Engineer: The target is an ArsR family transcriptional regulator from a Candidatus Aenigmatarchaeota archaeon.

Target sequence: MSWRLFVSDSDPYRKLLREYEVLVLDFFEDRRGVWVTARDVWEYVDERLGGETGFPRMVILSLLKRLVEAGIIENRKEERAGRVYSYYLMPRT

Starting nanobody, numbered sequentially along the chain: EVQLVESGGGLVQAGGSLRLFCAASGFTLSNSNVAWLRQAPGKRREWVALILDDGETDYADSVKDRFTISRDNAKNTVSLQMNSLKPEDTAIYFCARMDSNFNILWGQGTQVTVSS

Here is the predicted structure of the unmutated complex.
Amino acid sequence: MSWRLFVSDSDPYRKLLREYEVLVLDFFEDRRGVWVTARDVWEYVDERLGGETGFPRMVILSLLKRLVEAGIIENRKEERAGRVYSYYLMPRT
Amino acid sequence: EVQLVESGGGLVQAGGSLRLFCAASGFTLSNSNVAWLRQAPGKRREWVALILDDGETDYADSVKDRFTISRDNAKNTVSLQMNSLKPEDTAIYFCARMDSNFNILWGQGTQVTVSS
Repeated sequence: MSWRLFVSDSDPYRKLLREYEVLVLDFFEDRRGVWVTARDVWEYVDERLGGETGFPRMVILSLLKRLVEAGIIENRKEERAGRVYSYYLMPRT
Repeated sequence: EVQLVESGGGLVQAGGSLRLFCAASGFTLSNSNVAWLRQAPGKRREWVALILDDGETDYADSVKDRFTISRDNAKNTVSLQMNSLKPEDTAIYFCARMDSNFNILWGQGTQVTVSS
């Protein structure tokens, strides 16, 4: 019995990562200068990839971290009512 | 060498509680994003909860307000507190860590069975 819901560590997994990366960058390109949350991003991707549960959220969060580390997007944290929220921005330039 | 090991699973009556643990060996969890996922028989594996390296958390709607994910860096563990358990929470629960290169390390899973 083989059990791999998040498309395996093989070629299908890498193909799925590329699809997510394209959609994430597309999301930000259309919204340059607008602060967004991780939830905004993965809802956008989820709508377009057919609502696969589980890994889309973890993949999106890892992509956002990588994009911040690469300087492509910015990350800021905001504290409200004792909760911490992360916001992301692709600059206009 | 490098592995995640889940523990704390078992049989519990509906309305009860369980606490799962995900222990890392061979590496430090403190700088990792960690998730709990679950898979019921005949169903796809679904995301349950996640905790980021900065402590931010998120939950699937089906478990929100009943489950709490937390990190204990001193013990090199992540835990999942599960309250108000329902029969539909019956599944094998897995912890997973994803690094910034999208490499995933899986635990072997721990069975949770909620009887009515």

Analyst: All the structures and binding outcomes we discuss come from a model, and none is measured.

Engineer: What does asparagine 101 to serine do, in the nanobody's CDR3?

Analyst: The starting design has no reliable placement on the target, so Asn101 has no known partners. Predicted binding is essentially unchanged. The mutant doesn't settle into place either, and we keep the starting design.

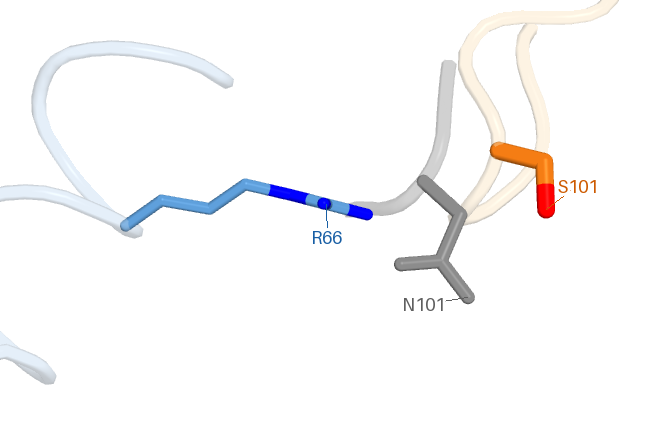
Asparagine 101 to serine near target Arg66, with the old side chain gray, the new one orange and target residues blue. The close-ups each come from a single predicted structure, whose polar contacts are dashed; a bond that most other predictions lack is treated as absent in the text.

Engineer: What about leucine 52 to tyrosine in CDR2, with asparagine 101 to tyrosine and phenylalanine 102 to tyrosine in CDR3?

Analyst: The original residues have no established contacts. This mutant is less likely to bind, by the model, and is dropped. Its position remains uncertain, leaving no contacts to explain why.

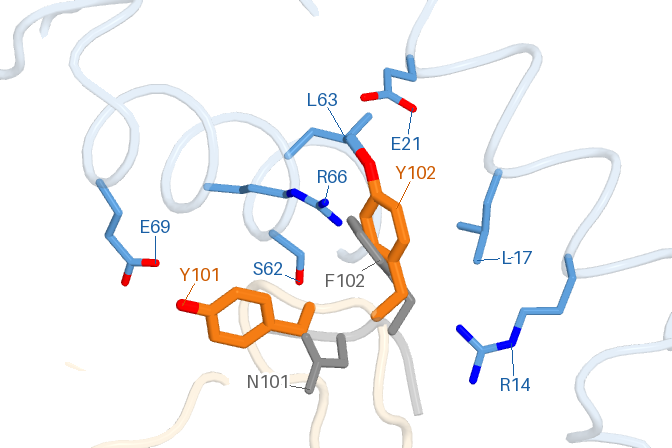
The tyrosine swaps at 101 and 102, with target residues including Arg14, Leu17, Leu63 and Arg66.

Engineer: And asparagine 31 to isoleucine in CDR1, with alanine 96 to tyrosine and phenylalanine 102 to isoleucine in CDR3?

Analyst: Again, the old residues' partners are unknown. Predicted binding is weaker, and with no dependable complex I can't single out a cause. We stay with the starting design.

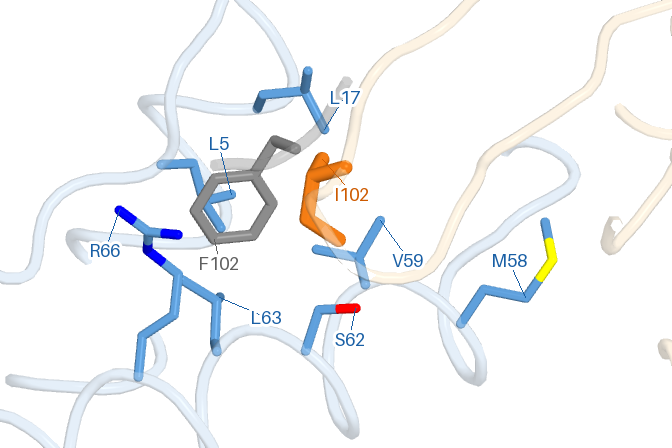
Phenylalanine 102 to isoleucine, with target residues including Leu5, Leu17, Val59 and Leu63.

Engineer: How does isoleucine 104 to proline fare, in CDR3?

Analyst: Ile104 has no contacts I can trust. The swap is predicted to boost binding, and this becomes the working design. The nanobody now has a defined position, with Pro104 against the target's Tyr13 and Phe55. Proline sits well on aromatic rings and restricts the backbone, so it may hold the loop in a shape that fits.

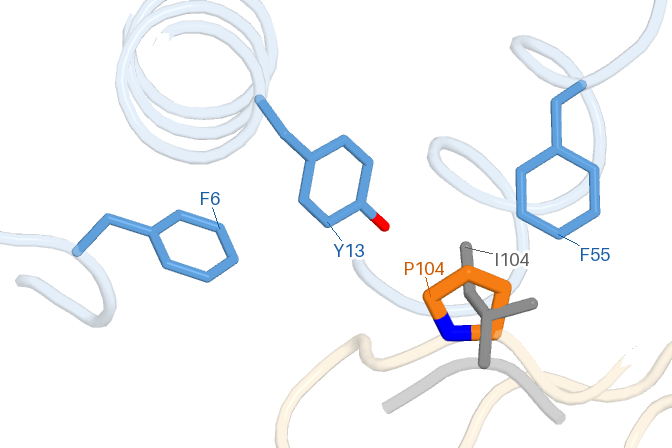
Isoleucine 104 to proline, with target Phe6, Tyr13 and Phe55.

Engineer: Suppose we add alanine 96 to valine, at the base of CDR3.

Analyst: Ala96 makes no consistent contact with the target. With valine, predicted binding is stronger, so we carry it forward. Val96 just grazes the target's Met58, and the nanobody's Ala35 now rests against that methionine too. A little extra hydrophobic bulk probably makes the fit snugger.

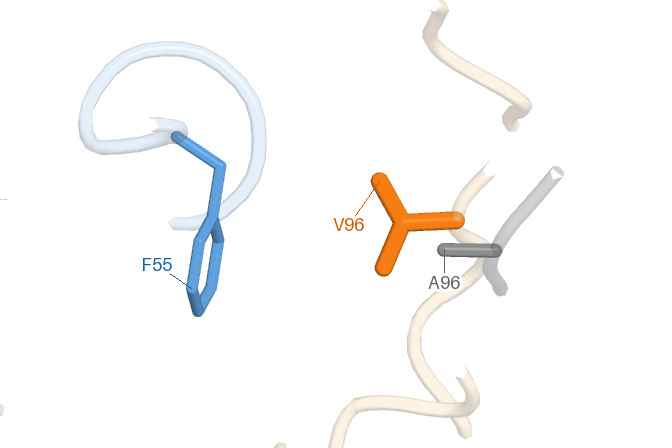
Alanine 96 to valine, with target Phe55.

Engineer: What happens with asparagine 33 to aspartate in CDR1, glutamate 56 to aspartate in CDR2 and methionine 98 to leucine in CDR3?

Analyst: Asn33 only brushes the target's Met58 and Leu61. Glu56 lies against target Tyr85 and Ser86, hydrogen bonding to the serine, while Met98 sits on target Phe55, Met58 and Val59.

This mutant is more likely to bind, by the model, and all three swaps join the working design. Asp33 hydrogen bonds to target Ser62 and forms a salt bridge with Lys65, Asp56 takes over target Lys77 from the nanobody's Asp54, and Leu98 keeps the methionine's partners. The framework's Asp61 and Asp65 also pair with target Arg39 and Arg83. Matching acids to this basic surface plausibly helps, though I can't divide the credit among the swaps.

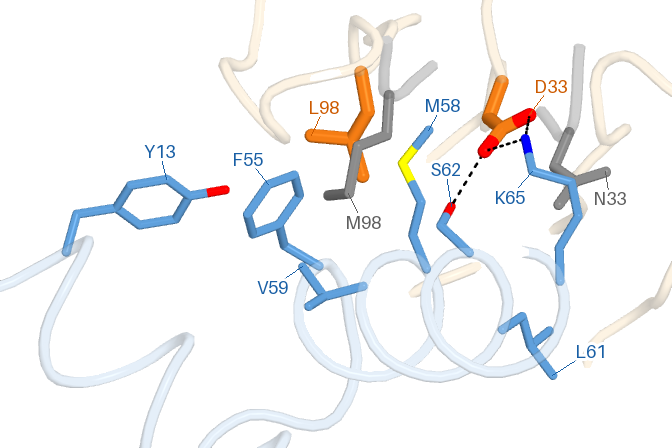
Methionine 98 to leucine and asparagine 33 to aspartate, with target residues including Phe55, Met58, Ser62 and Lys65.

Engineer: Asp33 now holds the target's Ser62 and Lys65. What does aspartate 33 to tyrosine do?

Analyst: Predicted binding is much weaker, and the model can no longer place the nanobody with confidence. Tyrosine removes the charge and adds a large ring, and either could spoil this polar spot. Asp33 stays.

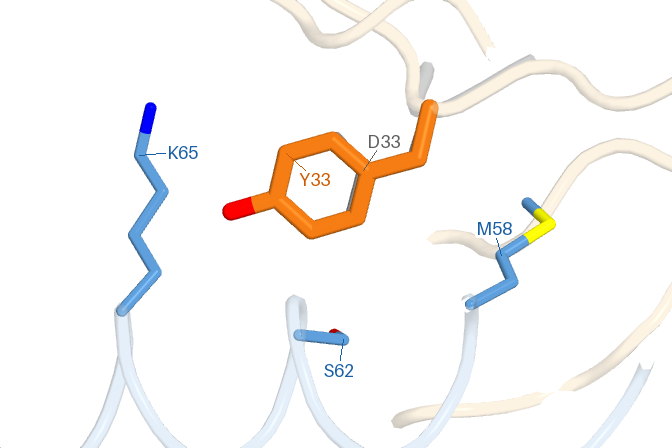
Aspartate 33 to tyrosine, with target Met58, Ser62 and Lys65.

Engineer: In CDR3, Ser100 hydrogen bonds through its backbone to target Arg66. How about serine 100 to histidine?

Analyst: That is predicted to diminish binding, so we keep serine. The backbone bond survives, but the framework's Leu37 loses touch with target Phe55. The larger side chain may nudge the nanobody's seating, although the local contacts don't explain the loss.

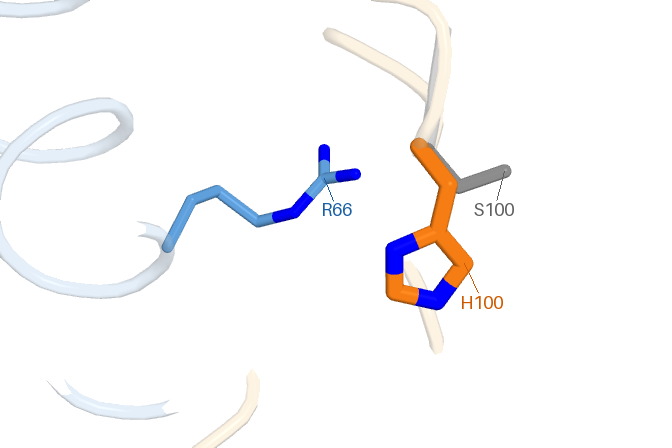
Serine 100 to histidine, with target Arg66.

Engineer: Take serine 32 to aspartate in CDR1, with leucine 52 to phenylalanine and aspartate 58 to glutamate in CDR2.

Analyst: Ser32 has no regular partner, Leu52 leans on target Lys65, and Asp58 forms a salt bridge with target Arg57. Together the swaps are predicted to boost binding greatly, giving a new working design.

Phe52 covers both Leu61 and Lys65 of the target. Glu58 lies along Leu61, pairs with target Lys77 and hydrogen bonds to Ser86, while Asp32 makes no lasting contact. The nanobody's Asp33 switches from Lys65 to Arg66, Asp53 lets go of Lys65, and Ser100 loses its backbone bond. Framework residues Arg45 and Glu46 now reach target Thr53. The broader ring and longer acid are likely contributors, but neither is tested alone here.

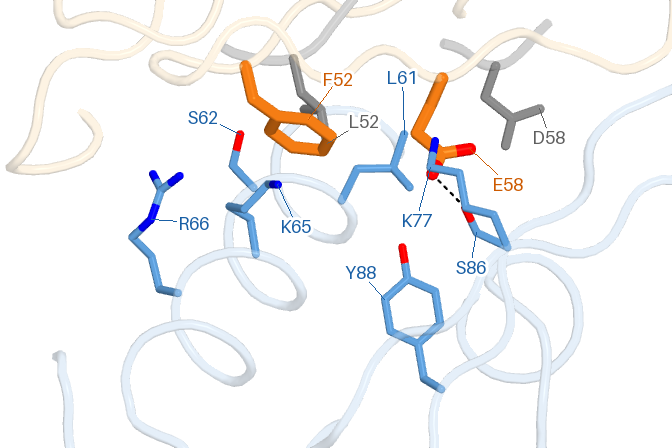
Aspartate 58 to glutamate and leucine 52 to phenylalanine, with target residues including Leu61, Lys65, Lys77 and Ser86.

Engineer: What of leucine 50 to tyrosine and phenylalanine 52 to methionine in CDR2, plus valine 96 to phenylalanine?

Analyst: Leu50 rests on the target's Met58 and Leu61, Phe52 on Leu61 and Lys65, and Val96 by now on Phe55 and Met58. The mutant is far less likely to bind, by the model, and we set it aside.

The nanobody shifts on the target. Tyr50 touches Arg57 and Met58, Met52 keeps only Leu61, and Phe96 only Met58. The nanobody's Arg45 also loses its backbone bonds to target Thr53 and Gly54. Perhaps the rings at 50 and 96 crowd a surface that already fits closely.

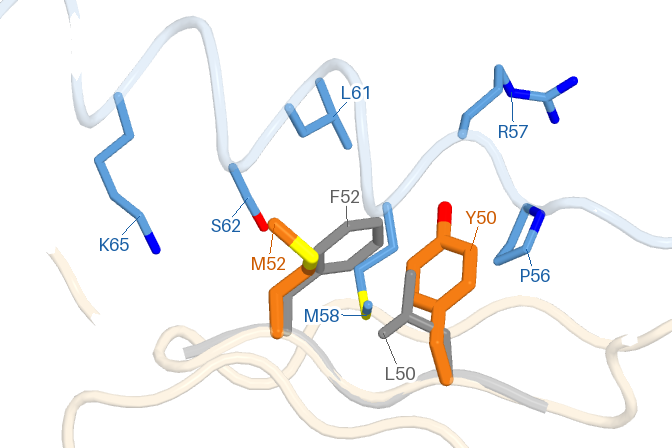
Leucine 50 to tyrosine and phenylalanine 52 to methionine, the old binder overlaid on the new pose, with target residues including Arg57, Met58, Leu61 and Lys65.

Engineer: And phenylalanine 52 to glutamate, with asparagine 103 to glutamate and proline 104 to isoleucine in CDR3?

Analyst: Phe52 covers target Leu61 and Lys65, Asn103 hydrogen bonds to target Arg14, and Pro104 meets Tyr13 and Phe55. Predicted binding is far weaker, with no credible placement, so none is kept. Although both glutamates replace residues beside basic partners, the mutant gives up an aromatic contact and undoes the helpful proline. Added charge seems unable to make up for that.

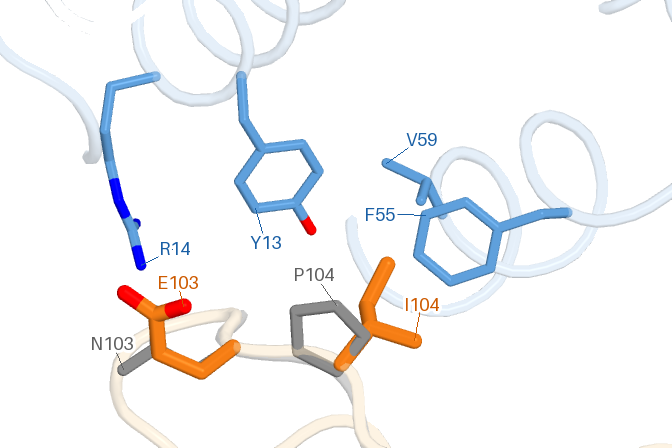
Proline 104 to isoleucine and asparagine 103 to glutamate, overlaid on the earlier pose, with target Tyr13, Arg14, Phe55 and Val59.

Engineer: Consider alanine 35 to phenylalanine in CDR1, phenylalanine 52 to aspartate and phenylalanine 102 to leucine.

Analyst: Ala35 touches target Met58, and Phe52 lies over Leu61 and Lys65. Phe102 nestles among the target's Leu5, Phe6, Leu17, Val59, Ser62, Leu63 and Arg66, with a backbone hydrogen bond to Tyr13.

The set is predicted to diminish binding sharply, and the working design stands. No reliable complex emerges. Crowding at 35, lost packing at 52 and an underfilled pocket at 102 are all possible causes.

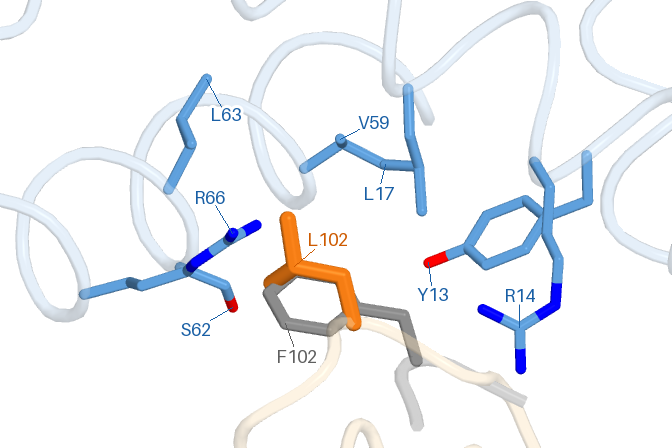
Phenylalanine 102 to leucine, with target residues including Tyr13, Leu17, Val59 and Leu63.

Engineer: How do leucine 50 to lysine, leucine 98 to phenylalanine and phenylalanine 102 to glutamine fare together?

Analyst: Leu50 contacts target Met58 and Leu61, Leu98 contacts Phe55, Met58 and Val59, and Phe102 fills that largely hydrophobic pocket. By the model, this mutant is much less likely to bind, and we discard it. Its placement is uncertain. Lysine and glutamine would be costly to bury on greasy surfaces, and Phe98 may be too large, but their effects can't be separated.

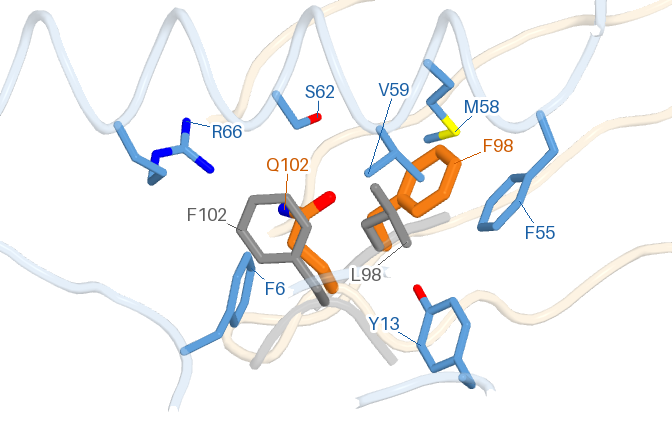
Phenylalanine 102 to glutamine and leucine 98 to phenylalanine, overlaid on the earlier pose, with target residues including Phe6, Phe55, Met58 and Val59.

Engineer: What about leucine 98 to glutamine alone, where the leucine meets target Phe55, Met58 and Val59?

Analyst: Predicted binding is weaker, so leucine remains. Gln98 keeps Met58 and gains a hydrogen bond to target Ser62, but loses Phe55 and Val59. The nanobody's Asp33 and Asp53 also lose their salt bridges to target Arg66. The new hydrogen bond apparently doesn't repay the lost hydrophobic packing.

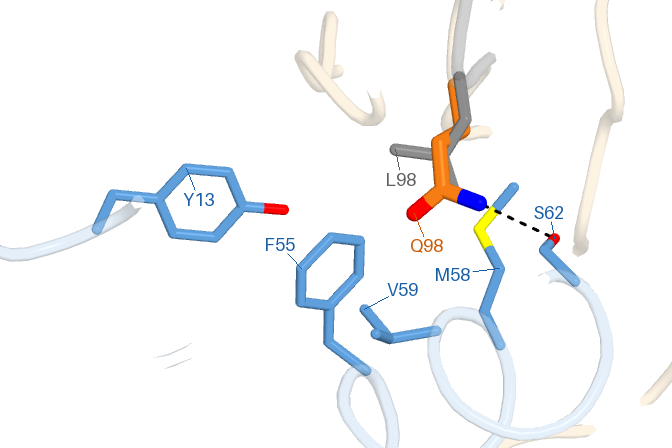
Leucine 98 to glutamine, with target residues including Phe55, Met58, Val59 and Ser62.

Engineer: And phenylalanine 52 to asparagine by itself, replacing the ring on target Leu61 and Lys65?

Analyst: The swap is predicted to diminish binding greatly, and we keep Phe52. Asn52 finds no stable partner. The nanobody's Asp33 moves from target Arg66 back to Lys65, and the framework loses some of its hold on Thr53 and Gly54. This isolates position 52, suggesting that the ring's packing helps seat the wider interface.

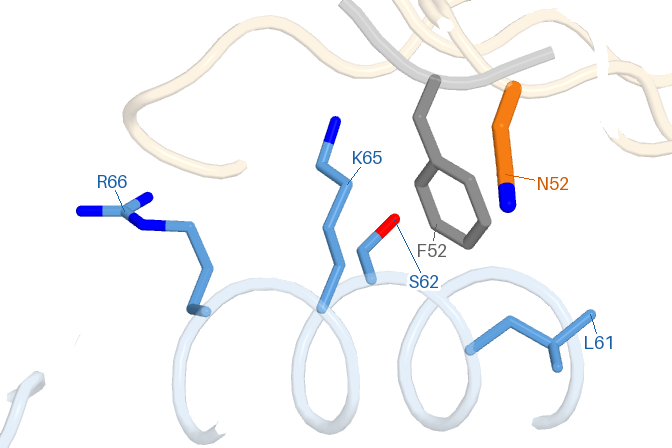
Phenylalanine 52 to asparagine, with target Leu61, Ser62, Lys65 and Arg66.

Engineer: What comes of threonine 57 to isoleucine in CDR2, with valine 96 to glutamine and proline 104 to threonine?

Analyst: Thr57 bonds through its backbone to target Lys77. Val96 sits on target Phe55 and Met58, and Pro104 on Tyr13 and Phe55. Predicted binding is much weaker and the placement becomes unreliable, so the working design is unchanged. Putting polar groups at both 96 and 104, around Phe55, is a plausible cause, though Ile57 may contribute.

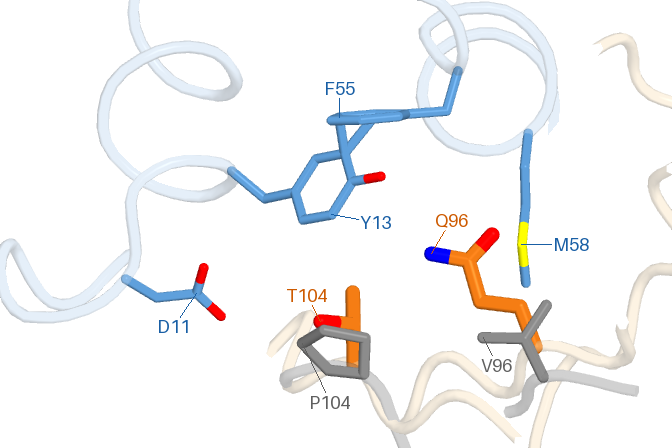
Valine 96 to glutamine and proline 104 to threonine, with target residues including Tyr13, Phe55 and Met58.

Engineer: Asp33 hydrogen bonds to target Ser62 and pairs with Arg66. What does aspartate 33 to leucine do?

Analyst: It leaves the nanobody far less likely to bind, by the model, with no well-defined position. Asp33 stays. Leucine is much smaller than the tyrosine tried here, yet also fares badly, which points to lost charge and hydrogen bonding more than bulk alone.

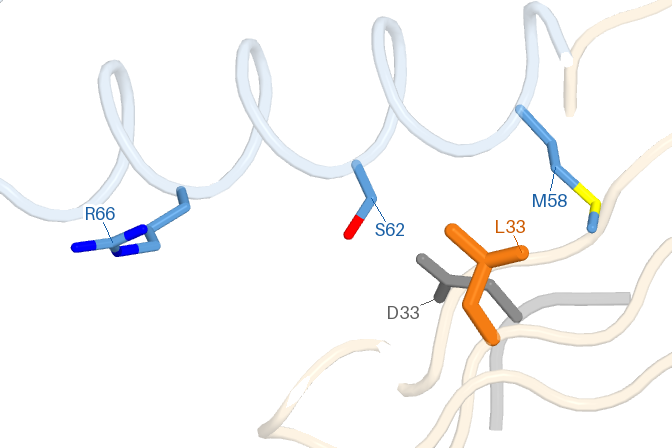
Aspartate 33 to leucine, with target Met58, Ser62 and Arg66.

Engineer: Which design is best overall?

Analyst: The working design carrying Asp32, Asp33, Phe52, Asp56, Glu58, Val96, Leu98 and Pro104. Its predicted binding is far stronger than the start's, and its modelled interface is confident.

Its sequence: EVQLVESGGGLVQAGGSLRLFCAASGFTLSNDDVAWLRQAPGKRREWVALIFDDGDTEYADSVKDRFTISRDNAKNTVSLQMNSLKPEDTAIYFCVRLDSNFNPLWGQGTQVTVSS

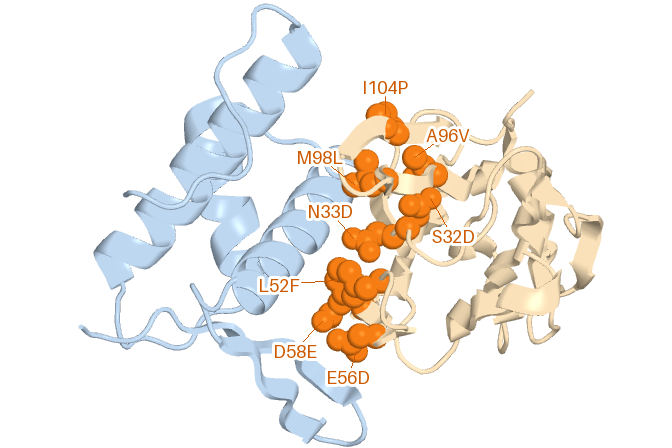
The whole final complex, with the target pale blue, the nanobody pale orange and the side chains that differ from the start as orange spheres.

Engineer: So what does this target want from a binder?

Analyst: The predictions favor a close hydrophobic fit over the target's Tyr13, Phe55, Met58, Val59 and Leu61. On the nanobody, that means proline at 104, valine at 96, leucine at 98 and phenylalanine at 52, each supported by a single swap. Ala35, Leu50 and the pocket-filling Phe102 look worth keeping too, though they change only alongside other swaps. The framework's Leu37, Trp47 and Trp106 extend the packing.

Around that patch, the predictions favor acids facing the target's basic residues: Asp33 at Ser62 and Arg66, Asp53 at Arg66, Asp54 and Asp56 at Lys65, Asp56 and Glu58 at Lys77, and Asp61 and Asp65 at Arg39 and Arg83. Asp33 has the most direct evidence.

They argue against uncharged, hydrophobic replacements at 33, polar ones at 52 or 98, and histidine at 100. Less certainly, they discourage large rings at 35, 50, 96 and 98, and giving up hydrophobic packing for extra charge.